# Nanobody variants against a Pseudomonadota toxin

The nanobody covers a strand near the start of the target chain and the face of a neighboring helix, a surface where arginines lie beside nonpolar side chains. The target is a toxin from Pseudomonadota, or possibly one domain of it. All structures here, and all judgments of whether a swap helps, hurts or preserves binding, are computed rather than measured.

Target sequence: MARKLIRWSPEKDRNLRSDPGRLGIGLRDCARVIIAGQILADIPNPNYPNQRMFVIAIRDYAFAVPYIEENGSIFLKTAFPSRKLTAIYLRRQ

Starting nanobody: QVQLVESGGGLVQAGGSLRLSCAASGFTISLYLNAWYRQAPGKQRELVAAIFYTGDTRYADFVKGRFTISRGNAKNTVYLQMNSLSVEDTAVYYCATLDESDGVLTFLYWGQGTQVTVSS

Co-folded model of the target and the binder:
């Protein structure tokens, strides 16, 4: 059974939530989706070879959530909606 | 001593209903995020429903309005009302308590599970 400790920067979470282009979505929202196992994909981060990204759905968009693993925990770095990933993983409508 | 104890499982006909209870001792359940998970043989444990300390609820897509999570704060108990059950709902159901703090989300406690078996 996979048991996960998910961590993130509270300051980064606050900054993401305050960005009007991000639908009010922060890292806490992403953590809630990820810990529930509602992950659409877990893919390499092409810009940072030591990082991976979760792809998750929030509302009608796919969010990319770059993360690293540390000592049995998952640290979420940031989150952004992606029109490309939405088309790939959520398609139509 | 901290403990979560599930009850209310059993054998039920398809289309039937069950109400699961998760009684907490050693801590105040309403201060935390509480969830029901389930695990069928050979499958991974998956979320069924969650209730946040704010009272907001969240359900897995497969629930589709059939189940309702709730909390009895006076009884320090979390419930799962399961309606319109089908054979695909057969699993061991676990309650869990999660700690959500600033910058952290983790599982604190798990119950031992209660078996739900839906016959056709």
């Amino acid at each position: 059974m996979a048991r996960k400790l998910i961590r993130w920067s509270p300051e980064k979470d606050r900054n993401l939530r305050s960005d009007p282009g991000r639908l009010g979505i922060g890292l806490r929202d992403c953590a809630r989706v990820i810990i529930a196992g509602q992950i659409l994909a877990d893919i390499p981060n092409p810009n940072y070879p030591n990082q991976r990204m979760f792809v998750i759905a929030i509302r009608d968009y796919a969010f990319a959530v770059p993360y690293i693993e540390e000592n049995g925990s998952i640290f979420l770095k940031t989150a952004f909606p992606s029109r490309k990933l939405t088309a790939i993983y959520l398609r139509r409508q | 001593q901290v403990q979560l104890v599930e009850s209310g499982g059993g054998l039920v006909q398809a289309g039937g209903s069950l109400r699961l209870s998760c009684a907490a001792s050693g801590f105040t359940i309403s201060l935390y995020l509480n969830a029901w998970y389930r695990q069928a043989p050979g499958k991974q444990r998956e979320l069924v429903a969650a209730i946040f300390y704010t009272g907001d609820t969240r359900y897995a897509d497969f629930v589709k309005g059939r189940f309702t999570i709730s909390r009895g704060n006076a009884k320090n108990t979390v419930y799962l009302q399961m309606n319109s059950l089908s054979v695909e709902d057969t699993a061991v159901y676990y309650c869990a308590t999660l700690d959500e703090s600033d910058g952290v989300l983790t599982f604190l406690y798990w119950g031992q599970g209660t078996q739900v078996t839906v016959s056709s």

Numbering runs sequentially along each chain, without an antibody scheme, and residues are the nanobody's unless assigned to the toxin. At the start, CDR3 lies along the toxin's strand and reaches its helix, which CDR2 and framework Leu47 also meet. Each candidate is made from and compared with the template, the best design so far.

## 1. G103M/L105V

G103M/L105V is of interest because it is predicted to impair binding. In the template's CDR3, Gly103 and Leu105 form backbone hydrogen bonds with toxin Trp8 and Ile6, respectively, and the leucine nestles among toxin Trp8, Ala31, Arg32 and Ile35. The candidate cannot be placed reliably on the toxin. Methionine may crowd the loop or valine may reach too little of the helix, but the effects cannot be separated.

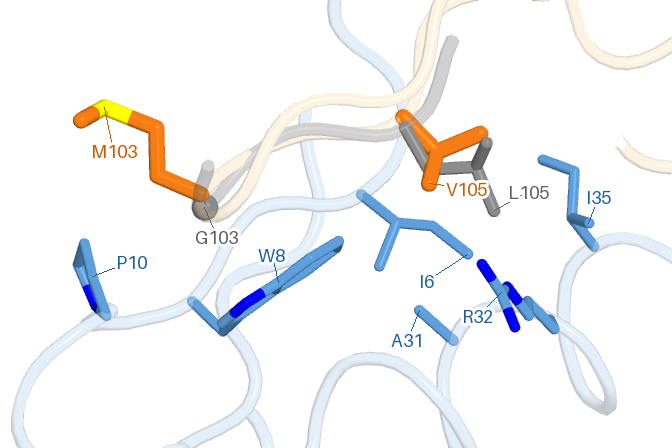
G103M/L105V with toxin Ile6, Trp8, Pro10, Ala31, Arg32 and Ile35, showing old side chains in gray, new ones in orange and toxin residues in blue. Here and below, any dashes link polar atoms that lie close in one sampled model; the description keeps to bonds found in a majority of the models.

## 2. E100D/L108Q

For E100D/L108Q, the predicted effect is strongly unfavorable. Glu100 in CDR3 rests against toxin Arg28 and forms a salt bridge with toxin Arg32, while Leu108 only grazes toxin Arg3. No dependable binding mode emerges after the swaps. Aspartate keeps the charge but is shorter, so reach may matter, although L108Q could also contribute.

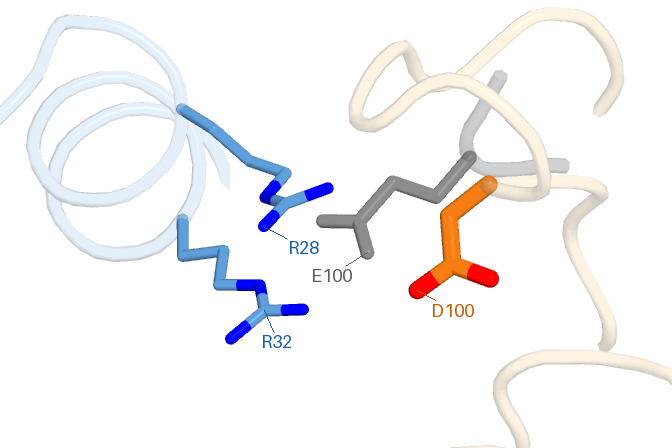
E100D laid onto the template's pose, with toxin Arg28 and Arg32.

## 3. S101F

After S101F, modelled binding deteriorates sharply. Ser101 in CDR3 makes only glancing contact with toxin Trp8, and the candidate's placement is uncertain. So slight a contact does not explain the loss, though the loop may lack room for a ring.

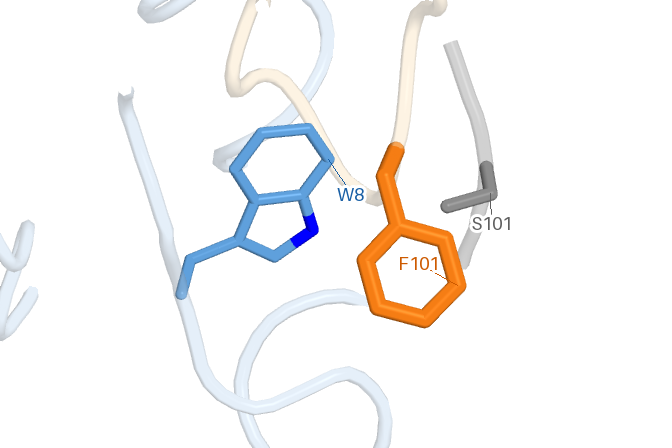
S101F laid onto the template's pose, with toxin Trp8.

## 4. F52W/T54D

F52W/T54D merits a look because it is predicted to improve binding. In CDR2, tryptophan lies against toxin Arg32 as phenylalanine does. Thr54 has no steady partner, whereas Asp54 forms a salt bridge with that arginine. Asp56 now bridges to it too, and Val104 gains contact with toxin Leu5. Added negative charge around the arginine plausibly helps, though this pair alone cannot assign credit. The candidate becomes the template.

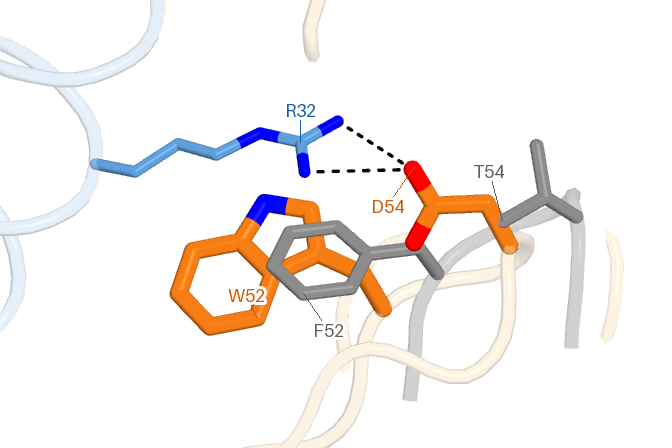
F52W/T54D with toxin Arg32.

## 5. W52F

The computed effect of W52F is about neutral. Either ring offers a flat face to toxin Arg32. Since this reversal keeps Asp54, it points to T54D as the main source of the preceding gain. The template retains Trp52.

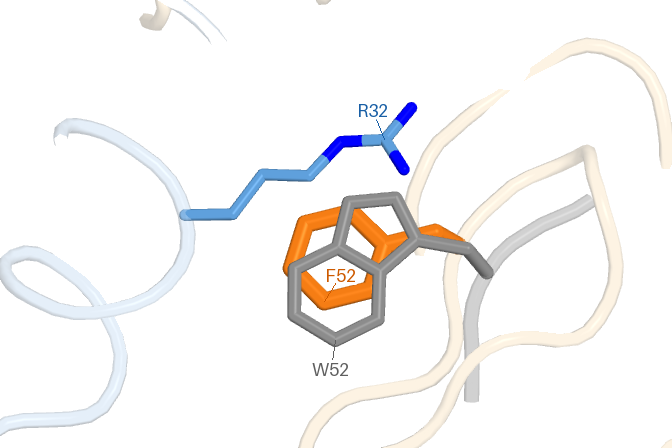
W52F with toxin Arg32.

## 6. G103V/T106L

With G103V/T106L, predicted binding falls steeply. In the template, Gly103 pairs with the backbone of toxin Trp8, while Thr106 hydrogen-bonds to the backbone of toxin Lys4 and touches toxin Leu5. The candidate has no trustworthy docked structure. Branched valine could strain the loop, and leucine lacks threonine's hydroxyl, so either swap may be responsible.

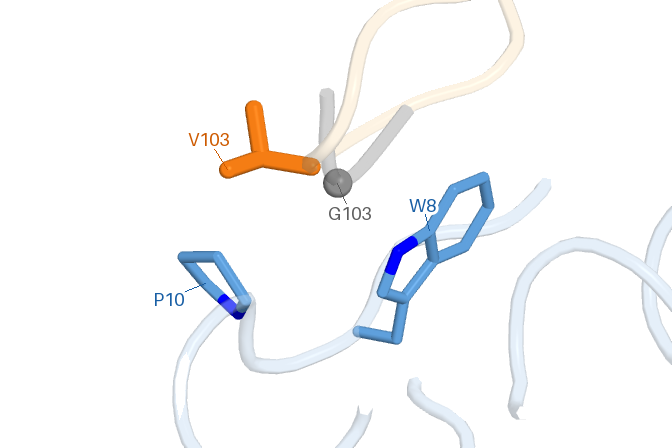
G103V with toxin Trp8 and Pro10.

## 7. Y59D/L108D

Y59D/L108D is worth noting because it is expected to impair binding greatly. Tyr59 in CDR2 and Leu108 in CDR3 use their backbones to hydrogen-bond with toxin Gln38 and Arg3, respectively. Aspartate could in principle keep such bonds, so these contacts do not explain the loss, and the candidate's own arrangement is unresolved.

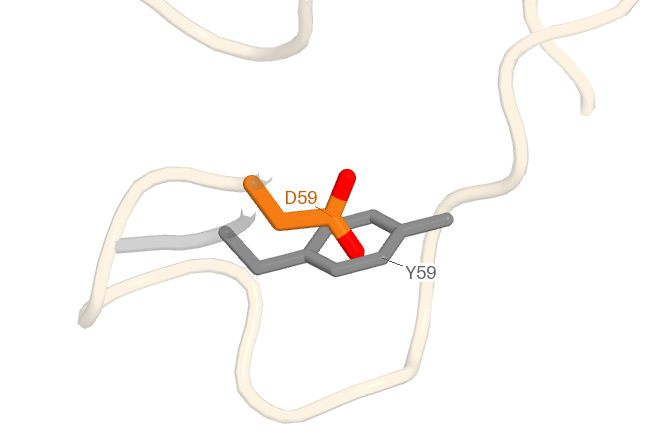
Y59D, with no toxin residue close enough to be drawn.

## 8. L98D

For L98D, the modelled effect is strongly unfavorable. Leu98, near the base of CDR3, makes a nonpolar contact with toxin Ile35, and the candidate finds no convincing fit. A carboxylate here would probably give up water with no compensating charge from the isoleucine.

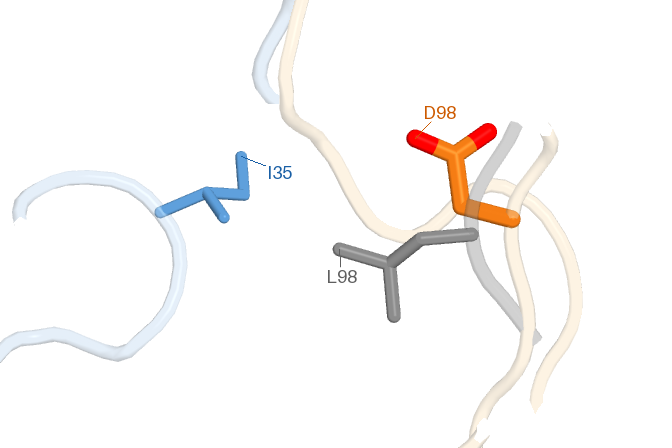
L98D laid onto the template's pose, with toxin Ile35.

## 9. L105I

After L105I, predicted binding improves greatly. Isoleucine keeps the backbone pairing with toxin Ile6, extends it to toxin Leu5 and still presses against toxin Trp8 and Ile35, while giving up toxin Ala31 and Arg32. Elsewhere, Trp52, Arg58 and Thr106 gain contact with toxin Ile35, Ala36 and Arg3, respectively. Tyr37 and Leu98 lose their hold on toxin Ile35, as does Val104 on toxin Leu5.

Isoleucine branches next to the backbone and favors an extended strand, which may improve the pairing. Valine shares that branching, but it is smaller and appears only alongside G103M. Ile105 is carried forward.

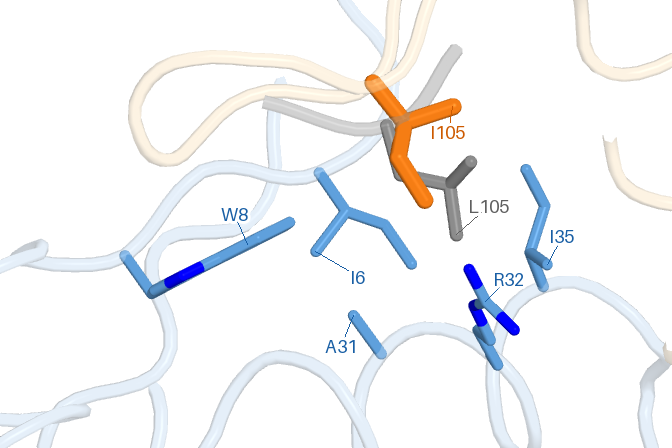
L105I with toxin Ile6, Trp8, Ala31, Arg32 and Ile35.

## 10. E100V/I105L

E100V/I105L deserves a look because it is predicted to weaken binding severely. Valine cannot replace the salt bridge from Glu100 to toxin Arg32, and leucine undoes the preceding swap. The modelled complex is too uncertain to yield contacts. The reversal is probably costly by itself, so the share due to E100V is unknown.

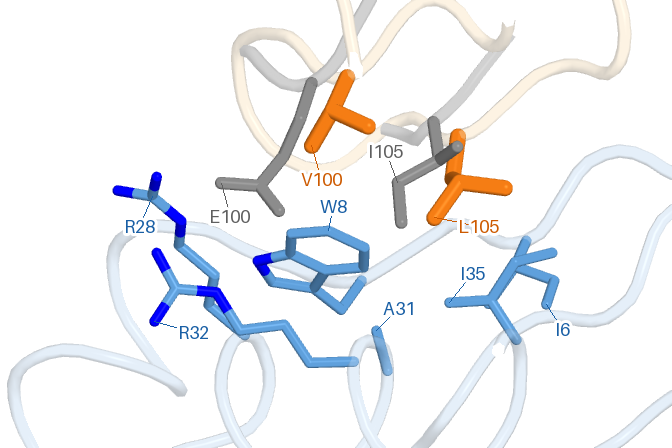
E100V/I105L with toxin Ile6, Trp8, Arg28, Ala31, Arg32 and Ile35.

## 11. Y53N/V104I

The predicted effect of Y53N/V104I is unfavorable. Tyr53 in CDR2 brushes toxin Arg28 and Arg32, and asparagine brushes only the latter. Val104 meets toxin Lys4 and Arg7, whereas isoleucine keeps only the arginine.

Ile105 loses its backbone bond to toxin Leu5, and Thr106 shifts from toxin Arg3 and Lys4 to that leucine. Ile105 gains contact with toxin Ala31, and Trp110 with toxin Met1. The pattern suggests a disturbed strand pairing, attributable to neither swap alone.

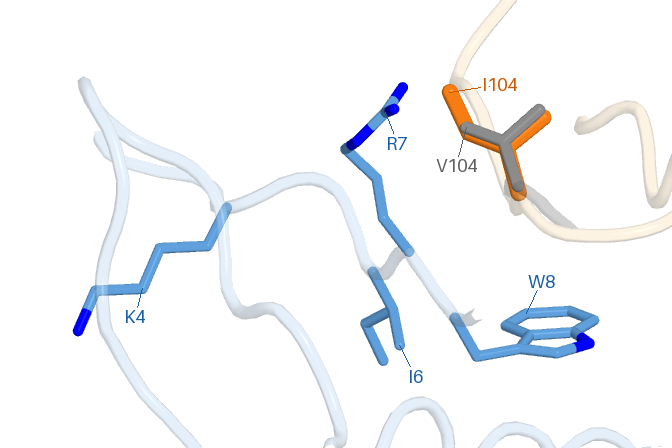
V104I with toxin Lys4, Ile6, Arg7 and Trp8.

## 12. D102Q

Following D102Q, computed binding declines. Both side chains at this CDR3 position merely skim toxin Pro10, which leaves the result unexplained. The swap does remove a negative charge near toxin Arg14, but that need not be the cause.

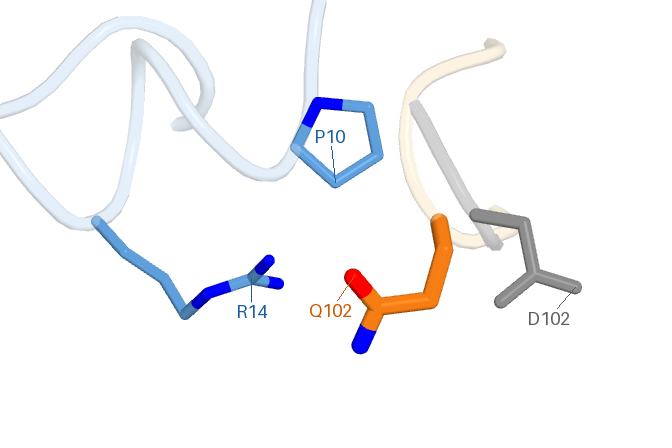
D102Q with toxin Pro10 and Arg14.

## 13. F107L

F107L is of interest because it is predicted to improve binding greatly. Both residues pair with the backbone of toxin Arg3 and lean on toxin Leu5. Nearby in CDR3, Ile105 gains contact with toxin Ala31, and Thr106 loses toxin Lys4. The smaller, still nonpolar leucine may let the loop settle more comfortably, though these modest shifts hardly account for the size of the gain. Leu107 joins the template.

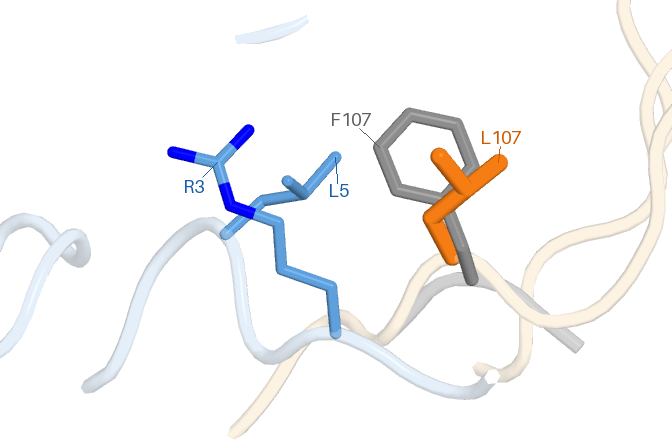
F107L with toxin Arg3 and Leu5.

## 14. E100W

For E100W, the expected effect is strongly unfavorable. Glu100 lies against toxin Arg28 and pairs with the charge of toxin Arg32, while the candidate has no well-defined position on the toxin. Tryptophan removes the charge and adds bulk, and both probably count against it.

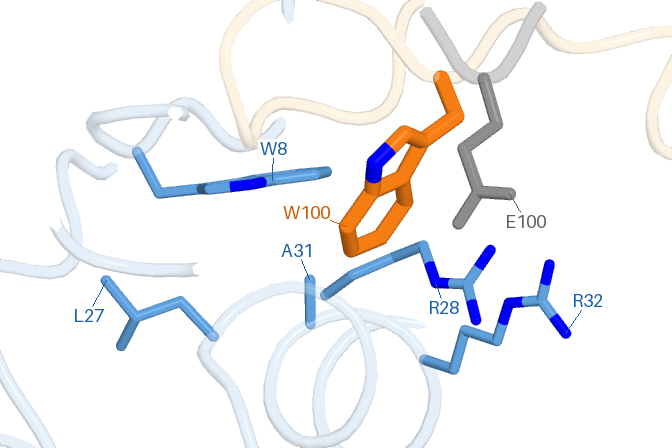
E100W laid onto the template's pose, with toxin Trp8, Leu27, Arg28, Ala31 and Arg32.

## 15. T106R/L107Q

After T106R/L107Q, modelled binding drops sharply. Thr106 contacts toxin Ala2 and Arg3, whereas Arg106 lies on toxin Leu5 and brings its positive charge close to toxin Arg7. Gln107 hydrogen-bonds to the backbone of toxin Arg3 but lacks leucine's contact with toxin Leu5.

Val104 trades toxin Lys4 for toxin Leu5, Ile105 loses its backbone bond to that leucine, and Arg58 leaves toxin Arg32. Charge repulsion and lost nonpolar contact are both plausible causes.

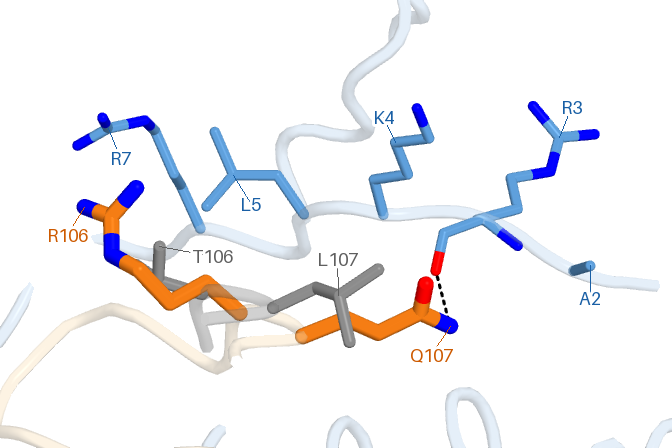
T106R/L107Q with toxin Ala2, Arg3, Lys4, Leu5 and Arg7.

## 16. E100Q

E100Q merits attention because it is predicted to impair binding. Glutamine rests against toxin Trp8, giving up glutamate's contact with toxin Arg28 and its salt bridge to toxin Arg32. The side chains are similar in size, so this is the clearest sign that the charge itself matters.

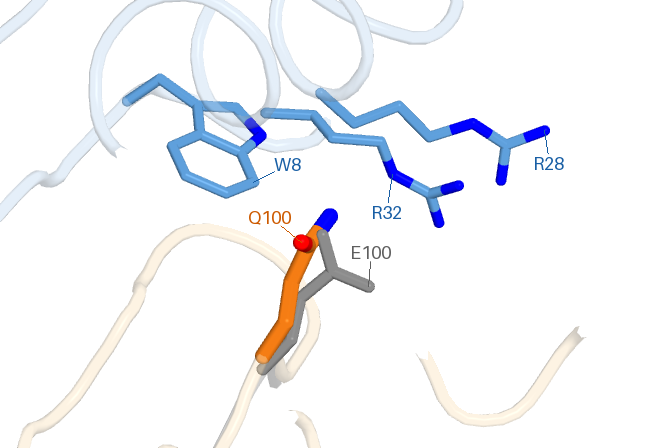
E100Q with toxin Trp8, Arg28 and Arg32.

## 17. G103L

The computed effect of G103L is unfavorable. Leucine keeps the backbone bond to toxin Trp8 and adds contact with toxin Pro10, while Tyr53 gains a hydrogen bond to toxin Arg28. The backbone of Asp102 now bonds to toxin Trp8, but its side chain loses a salt bridge with toxin Arg14, along with its closeness to the like-charged toxin Asp13. A side chain at 103 may distort the loop, which would also fit the methionine and valine candidates.

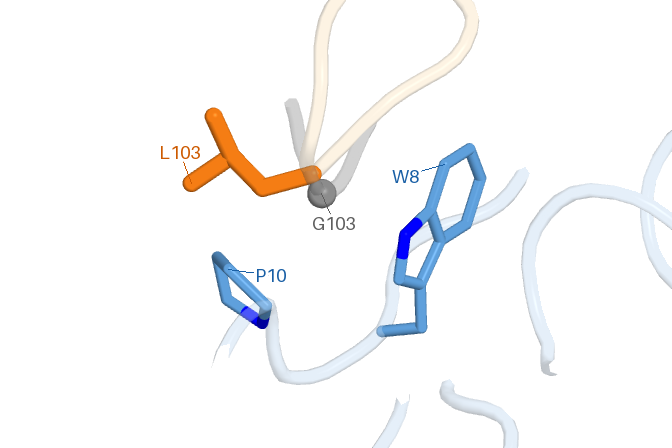
G103L with toxin Trp8 and Pro10.

## 18. D102W

With D102W, predicted binding remains comparable. In the current template, Asp102 sits against toxin Pro10 and bridges to toxin Arg14, but is also near toxin Asp13. Tryptophan only grazes the proline. Lost attraction and relieved repulsion might cancel, yet glutamine is also uncharged and fares worse on an earlier template, so the contacts give no consistent explanation. Asp102 stays.

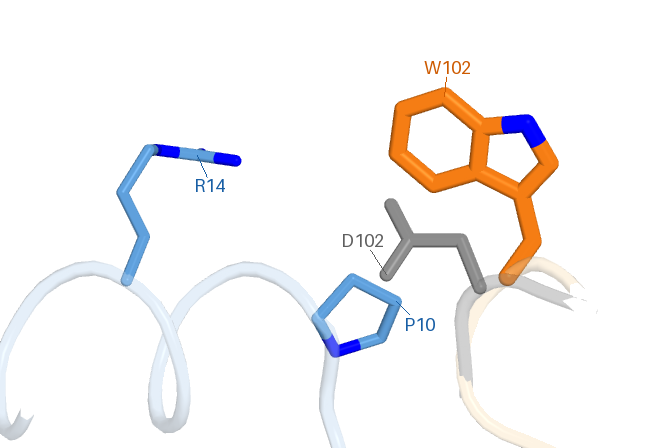
D102W with toxin Pro10 and Arg14.

## 19. D56E

D56E is worth a look because it is predicted to leave binding about the same. Either acid at this CDR2 position forms the salt bridge with toxin Arg32, although Arg58 loses contact with that residue in the candidate. The extra length appears to be tolerated, and the template keeps Asp56.

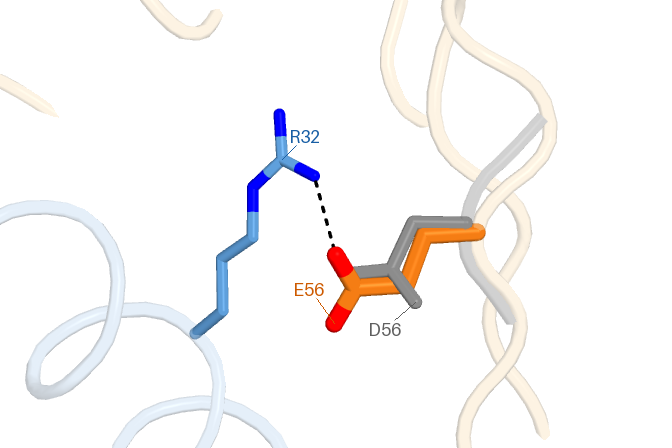
D56E with toxin Arg32.

## The best design

Candidate 13 ranks best overall. It carries F52W/T54D/L105I/F107L, has a confidently modelled interface and is predicted to bind far better than the starting nanobody.

Final sequence: QVQLVESGGGLVQAGGSLRLSCAASGFTISLYLNAWYRQAPGKQRELVAAIWYDGDTRYADFVKGRFTISRGNAKNTVYLQMNSLSVEDTAVYYCATLDESDGVITLLYWGQGTQVTVSS

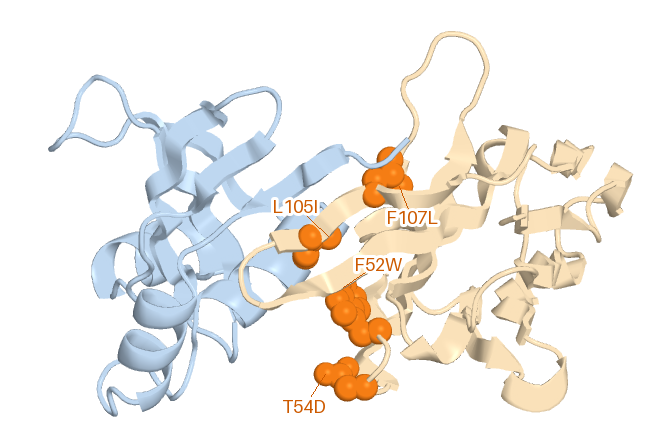
The whole final complex, with the toxin in pale blue, the nanobody in pale orange and side chains that differ from the start as orange spheres.

## What this toxin wants from a binder

The predictions favor a CDR3 whose backbone pairs with the toxin from its Arg3 to its Trp8. That stretch does best with glycine at 103, isoleucine at 105 facing toxin Trp8, Ala31 and Ile35, and leucine at 107 against toxin Leu5. On the helix, they favor acids around toxin Arg32, namely Glu100, Asp54 and either aspartate or glutamate at 56, with phenylalanine or tryptophan at 52. Leu47 and Arg58 cover toxin Ala36 in the model, though neither is varied.

The predictions disfavor removing the charge at 100, adding a side chain at 103, or placing phenylalanine at 101, aspartate at 98 or glutamine at 102. Arginine at 106 with glutamine at 107 is also best avoided, although the evidence covers only the pair.